User: The target is a DUF2147 domain-containing protein from Alphaproteobacteria. Where does the starting nanobody sit on it?

Target sequence: MRTRVLALIAGLLAAMTPPAAKARGLEGFWRMDDPLEGMQAVLEVYTCRGESTLCGKIAAVVGPNIDRRDYLNNELLRGLKAQRDGTYKGKLKMPVGRLPALNAVVEKRGQNSIHFQACFFGQCRSGTMSRLQ

Starting nanobody: QVQLVESGGGLVQAGGSLRLSCAASGYLSDDRVVGWFRQAPGKEREGVAAMLLKRDITLYADSVKGRFTISRDKGKNTVYLQMDSLKPEDTATYYCAAGRKHFSESSVDQWGQGTQVTVSS

Predicted complex (target, then binder):
Amino acid sequence: MRTRVLALIAGLLAAMTPPAAKARGLEGFWRMDDPLEGMQAVLEVYTCRGESTLCGKIAAVVGPNIDRRDYLNNELLRGLKAQRDGTYKGKLKMPVGRLPALNAVVEKRGQNSIHFQACFFGQCRSGTMSRLQ
Amino acid sequence: QVQLVESGGGLVQAGGSLRLSCAASGYLSDDRVVGWFRQAPGKEREGVAAMLLKRDITLYADSVKGRFTISRDKGKNTVYLQMDSLKPEDTATYYCAAGRKHFSESSVDQWGQGTQVTVSS
Repeated sequence: MRTRVLALIAGLLAAMTPPAAKARGLEGFWRMDDPLEGMQAVLEVYTCRGESTLCGKIAAVVGPNIDRRDYLNNELLRGLKAQRDGTYKGKLKMPVGRLPALNAVVEKRGQNSIHFQACFFGQCRSGTMSRLQ
Repeated sequence: QVQLVESGGGLVQAGGSLRLSCAASGYLSDDRVVGWFRQAPGKEREGVAAMLLKRDITLYADSVKGRFTISRDKGKNTVYLQMDSLKPEDTATYYCAAGRKHFSESSVDQWGQGTQVTVSS
């Protein structure tokens, strides 16, 4: 009787646990809100292999002149690490071969939107993305 | 080997609508991108709409965004392109295509035969 009571309490606690998926980080698919040079792009964010940080790659893209854009074949974001202020910081790999990786800051704006910023010597580019699915 | 067969092309007045179908013979894995290219006379073939099958994620070129809608019916193994608010500049041969992550001619490994869409003013 006591063993069954403990099992029932454990089962009730497990059944009452809310899903944590809504509070998870940036993992998933994101659509760029503004066209990039006439292209629409989707980014996939995932845990970097063998690391605790997040990575990002182009999952799909449609638009003109895609074959002339080598950067669409690369993992673009690396080392995104959650900060105490709720942002993520990491590196944006520029597709143009000799440029250094840029410092990137990603901020969640609710559960389904992000704002990103990447800067090089004070020149910054920013935008928003919407979560898919 | 997957074969793609388009249908639904034709002549339509500006402002009208058409729905293209692309029936696939064989299995399309979730890592594929399936969609549509078009080629007007004297122009390069361009991707206009695509779907990443893993999550049915849709993408559109800026020139058709808001007017064209890609969808699919898994049961019929068919991808559709609903084309609304058609303009004379949409006149082209439309090709169904299947490929990998970015939707470009170099990434396409299966092409349909094409279907003509003509939009009269």

Reply: It lies across strands bearing the target's Phe29, Val42, Val61, Val62 and Leu132, and a loop bearing Ile66. The binder's CDR2 covers much of the strand surface, while CDR3 reaches the loop. Numbering is sequential along each chain and follows no antibody scheme. All structures and outcomes here are computed predictions, so real binding may differ.

User: What does L59V in CDR2 do?

Reply: Predicted binding is improved, making this candidate the running best. Valine keeps leucine's contacts with the target's Gln40, Ala60, Val61 and Val62 but leaves Ala41 and Val42. The binder's Arg55 and Ile57 gain contacts with target Gln133, while framework Tyr60 and Asp62 lose their hold. The shorter side chain may let CDR2 settle differently.

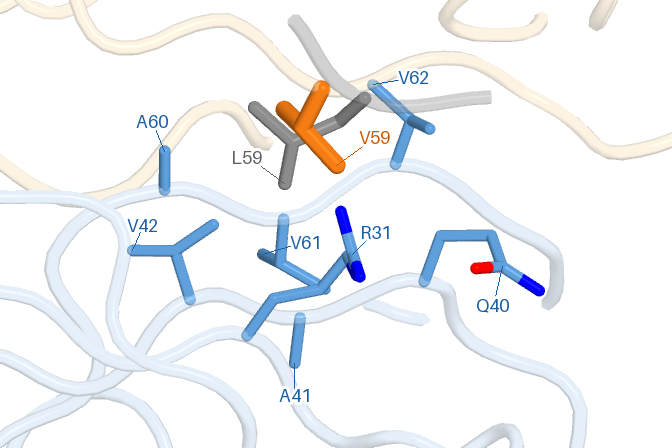
L59V is shown with the old side chain gray, the new one orange and target residues blue, including Gln40, Val42 and Val62. Dashes in these pictures mark polar contacts in a single prediction; the description keeps to bonds found in a majority of the models.

User: And H102V, in CDR3?

Reply: It reduces predicted binding. Histidine rests against the target's Val61, Ile66 and Leu72, whereas valine meets Ile58, Tyr71 and Asn74. Although the framework gains a backbone hydrogen bond, binder Ser104 loses target Ile66 and Asp67, suggesting a disturbed CDR3.

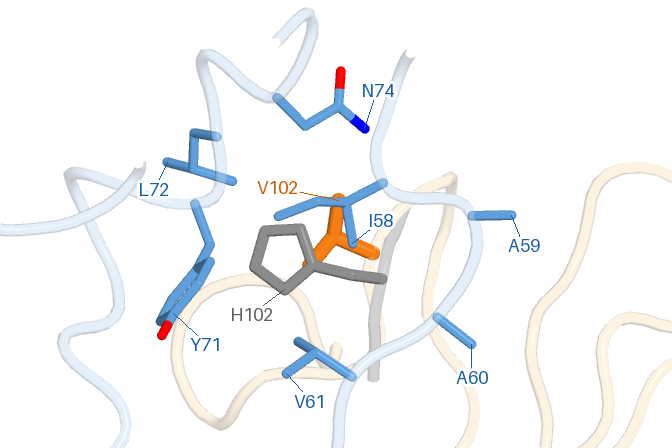
H102V is shown with target residues including Ile58, Val61, Tyr71 and Asn74.

User: How does K54R+E105A fare?

Reply: Predicted binding is improved, and both substitutions are carried forward. In CDR2, arginine preserves lysine's salt bridge to target Glu44 but leaves Phe29. In CDR3, glutamate only grazes target Asp67, while alanine sits against it and makes a backbone hydrogen bond with Ile66. Framework Phe37 and Gly47 also engage that target loop. Neither substitution can be credited alone.

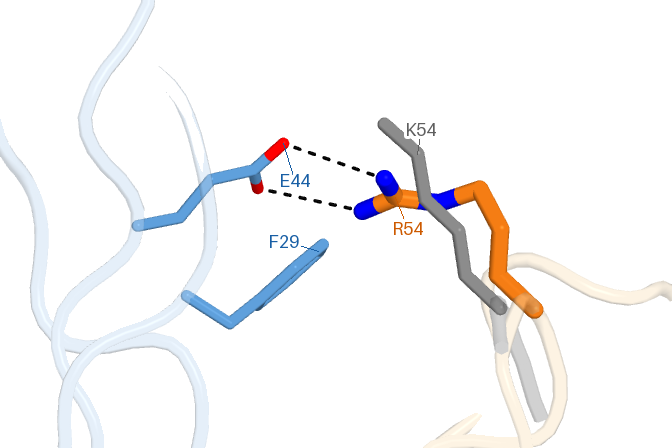
K54R is shown beside target Phe29 and Glu44.

User: What about R55G in CDR2?

Reply: Predicted binding is reduced. Glycine's backbone hydrogen-bonds to target Gln133, but it has no side chain to replace arginine against Phe29. Framework contacts with target Gly63 and Ile66 also disappear. Covering the aromatic ring probably matters.

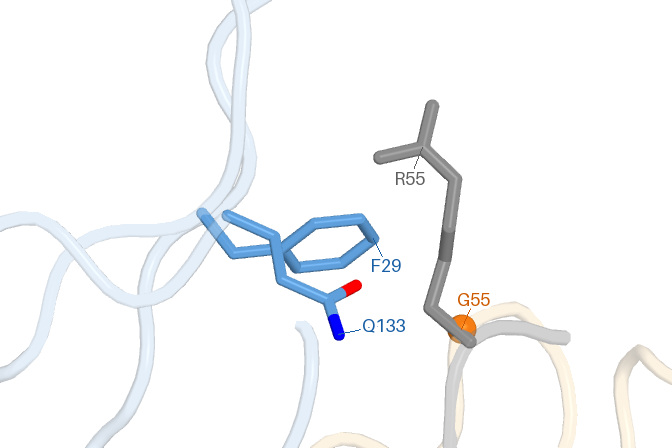
R55G is shown beside target Phe29 and Gln133.

User: What happens with V59I+S104Y?

Reply: Predicted binding is essentially unchanged, so the running best stays. Isoleucine adds target Ala41 to valine's contacts. In CDR3, serine only brushes target Val61 and Ile66, while tyrosine lies against both, plus Met39 and Leu72. The contacts do not explain why this broader coverage brings no gain.

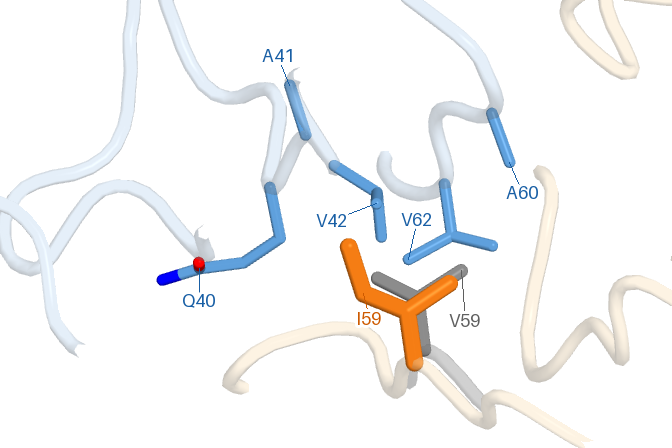
V59I is shown with target Gln40, Ala41, Val42, Ala60 and Val62.

User: And L52G+S104D?

Reply: This pair greatly reduces predicted binding, and the binder cannot be placed reliably. In the running best, CDR2's Leu52 leans on target Phe29, and binder Ser104 skims target Val61 and Ile66. Glycine removes a hydrophobic side chain and aspartate brings charge near a nonpolar patch; either could contribute.

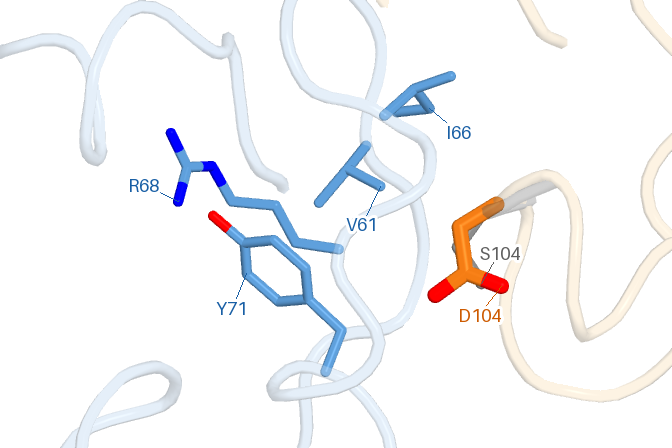
S104D is shown with the variant laid onto the earlier pose, near target Val61, Ile66, Arg68 and Tyr71.

User: What does H102N+S104D give?

Reply: Reduced predicted binding. The binder's His102 now nestles among target Ile58, Ala60, Tyr71 and Asn74, with hydrogen bonds to the backbones of Val61 and Tyr71. Asparagine meets only target Ala59, while the new aspartate reaches Tyr71. Losing the histidine's network is a plausible cause, though the substitutions are not separated.

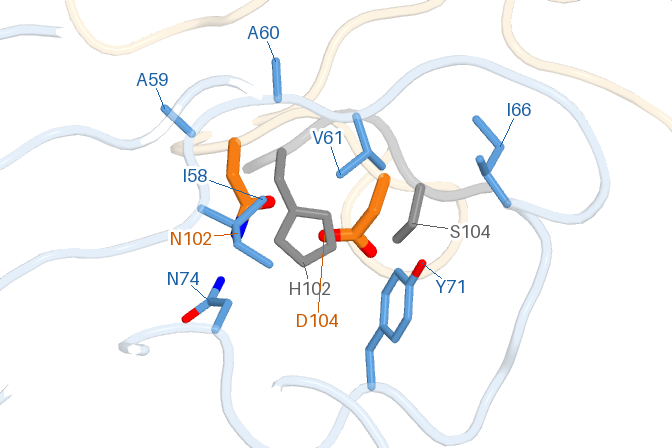
H102N+S104D is shown with target residues including Ile58, Ala59, Val61, Tyr71 and Asn74.

User: How about L52V?

Reply: Predicted binding is improved, and L52V joins the running best. Valine retains leucine's contact with target Phe29 and adds Ala59. A compact, branched hydrophobic side chain seems to fit this strand surface more closely.

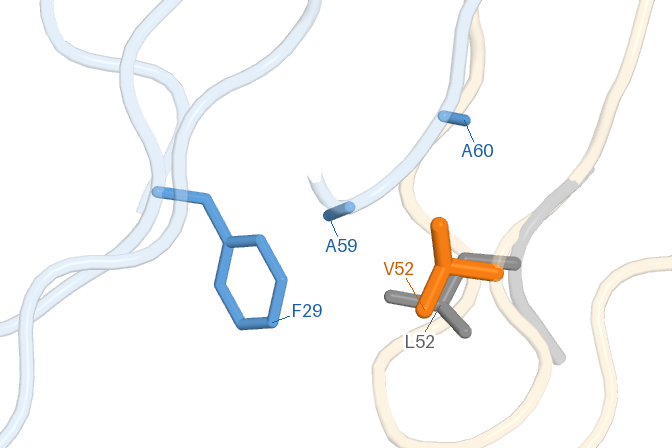
L52V is shown with target Phe29, Ala59 and Ala60.

User: What follows from A50Y+S104I?

Reply: A large reduction in predicted binding. CDR2's Ala50 just reaches target Val62, whereas tyrosine presses against it. Isoleucine, like the serine it replaces, makes only glancing contact. The binder shifts, its Val52 leaving target Phe29 and Ala59 and its Gly47 losing a backbone hydrogen bond to target Gly63. Crowding by tyrosine is possible, but this pair cannot establish it.

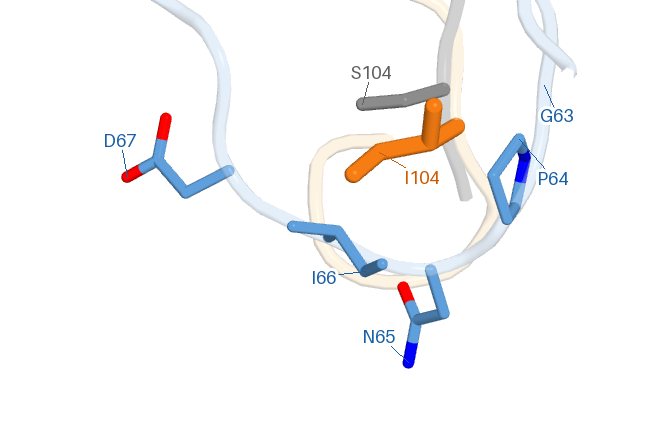
S104I is shown with the old binder laid onto the new pose, beside target Gly63 through Asp67.

User: What is the effect of H102L?

Reply: Predicted binding is reduced. Leucine merely grazes target Val61, giving up histidine's hydrogen bonds and its place against Ile58, Tyr71 and Asn74. As with valine, hydrophobic bulk appears a poor replacement for a flat ring that can hydrogen-bond.

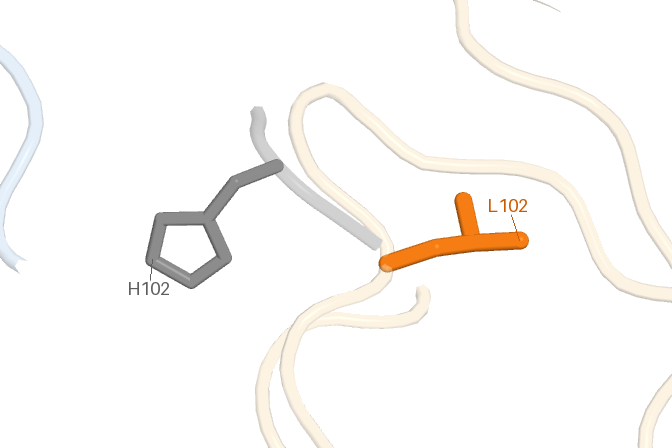
H102L is shown with the old binder laid onto the new pose and no target residue near enough to draw.

User: And I57T in CDR2?

Reply: Predicted binding is sharply reduced, with no dependable arrangement of the complex. Isoleucine lies against the target's Phe29, Leu132 and Gln133. Threonine is similarly branched but smaller and polar, which probably suits this largely greasy patch badly.

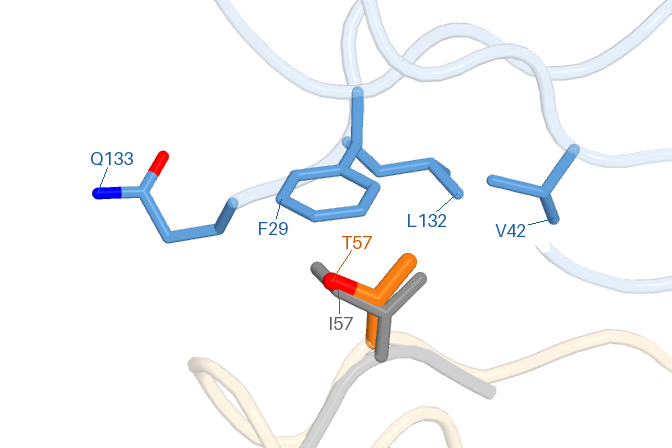
I57T is shown with target Phe29, Val42, Leu132 and Gln133.

User: How does R55T+V59G compare?

Reply: Predicted binding is greatly reduced, and the binder's position is again uncertain. In the running best, Arg55 covers target Phe29 and bonds through its backbone to Gln133, while binder Val59 meets target Gln40, Val42 and Val62. Shortening both likely strips packing from CDR2, although each one's share is unknown.

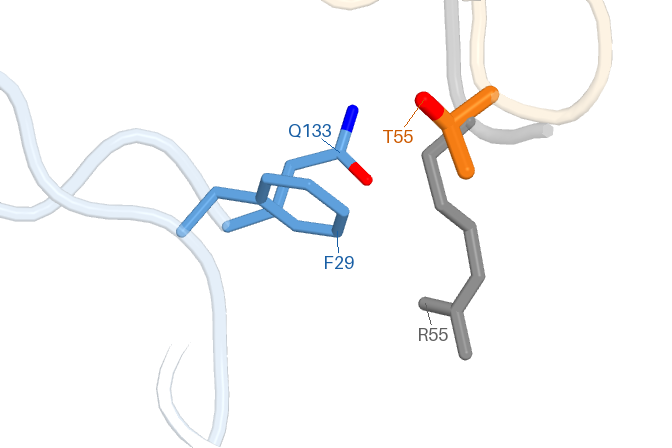
R55T is shown with the variant laid onto the earlier pose, beside target Phe29 and Gln133.

User: What about R54Y+S106P?

Reply: It leaves predicted binding about unchanged and is not kept. Tyrosine replaces the salt bridge to target Glu44 with a hydrogen bond, removes a positive charge near Lys57 and meets Phe29, which binder Val52 lets go. In CDR3, proline skims target Arg68 as serine does, along with Arg69. Gains and losses may cancel.

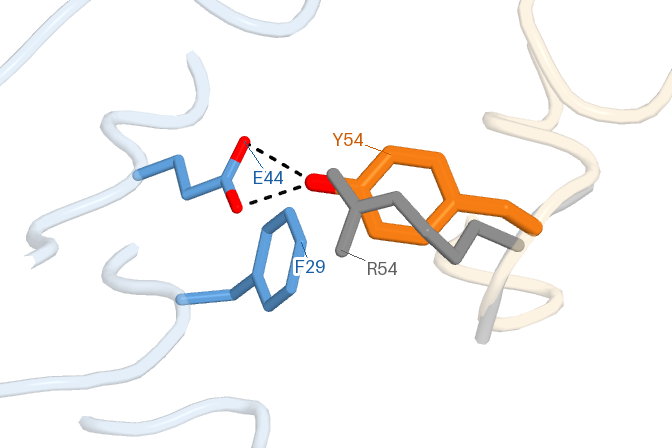
R54Y is shown beside target Phe29 and Glu44.

User: What does A50V do?

Reply: It strongly reduces predicted binding. Valine makes fuller contact with target Val62 than alanine, but binder Val52 loses target Phe29, and binder His102 loses its backbone hydrogen bond with target Val61. Together with the Tyr50 candidate, this suggests that bulk here pries neighbouring contacts apart.

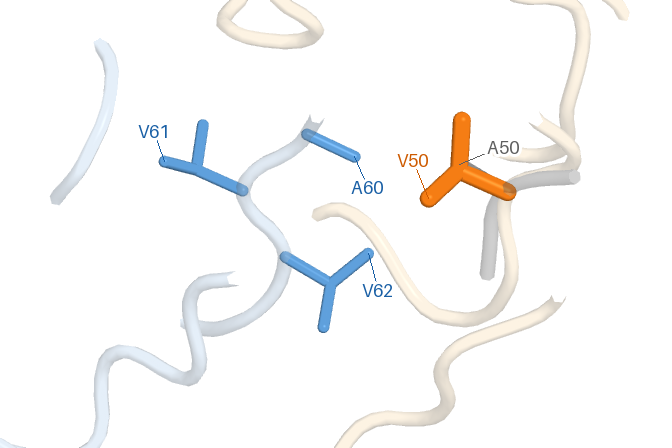
A50V is shown with target Ala60, Val61 and Val62.

User: And I57L?

Reply: Here predicted binding is reduced. Leucine keeps target Phe29 and Gln133 but misses Leu132. The binder's Val52 also leaves target Phe29, and its His102 loses the backbone bond to target Val61. Since leucine and isoleucine are isomers, shape seems to count alongside hydrophobicity.

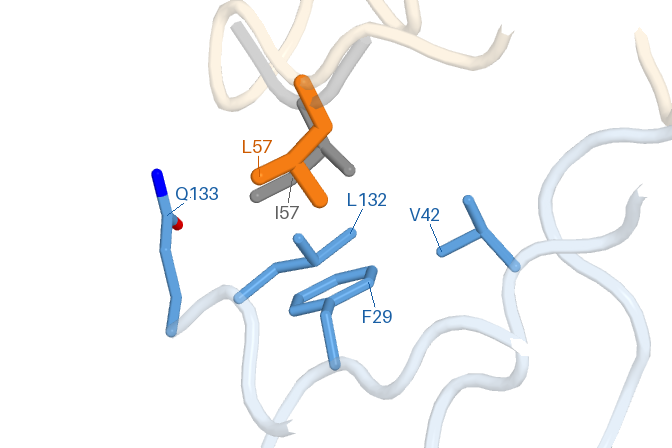
I57L is shown with target Phe29, Val42, Leu132 and Gln133.

User: How does V33M, in CDR1, turn out?

Reply: Predicted binding is much reduced. Valine lightly touches target Ala59 and Ala60, while methionine rests firmly on Ala60. The backbone bond with target Val61 passes from binder His102 to Phe103, and binder Val52 and His102 lose target Ala59 and Ile58, respectively. The longer side chain may push CDR3 out of register.

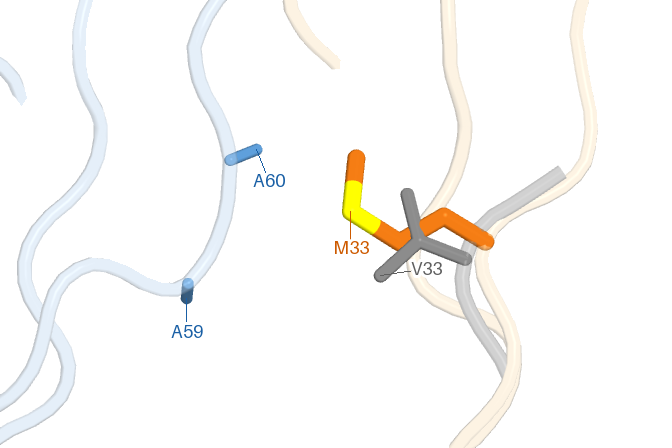
V33M is shown beside target Ala59 and Ala60.

User: Which candidate is best overall?

Reply: The one carrying L52V+K54R+L59V+E105A. Its predicted binding is greatly improved over the start, and its interface is modelled with confidence.

Final sequence: QVQLVESGGGLVQAGGSLRLSCAASGYLSDDRVVGWFRQAPGKEREGVAAMVLRRDITVYADSVKGRFTISRDKGKNTVYLQMDSLKPEDTATYYCAAGRKHFSASSVDQWGQGTQVTVSS

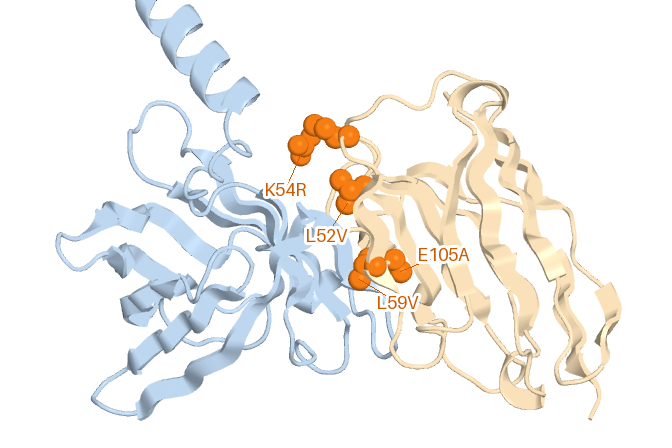
The whole final complex is shown with the target pale blue, the binder pale orange and side chains that differ from the start as orange spheres.

User: So what does this target want from a binder?

Reply: The predictions favor compact, branched hydrophobic side chains in CDR2: Val52 against target Phe29 and Ala59, Ile57 against target Phe29 and Leu132, and Val59 against target Gln40, Val42 and Val62. Binder position 57 is demanding, with isoleucine preferred over both leucine and threonine. The binder's Arg55 helps cover target Phe29. Its Arg54 pairs with target Glu44, though a candidate with tyrosine there fares similarly.

In CDR3, they favor His102, which fits against target Ile58, Tyr71 and Asn74 and hydrogen-bonds to the target's backbone. Framework Gly47 adds a backbone bond with target Gly63. The separate value of binder Ala105 is unknown.

The predictions argue against enlarging binder Val33 or Ala50, replacing His102, or trimming CDR2's contact residues to glycine. Extra contact at one position appears worthwhile only if the surrounding packing and backbone hydrogen bonds stay largely in place.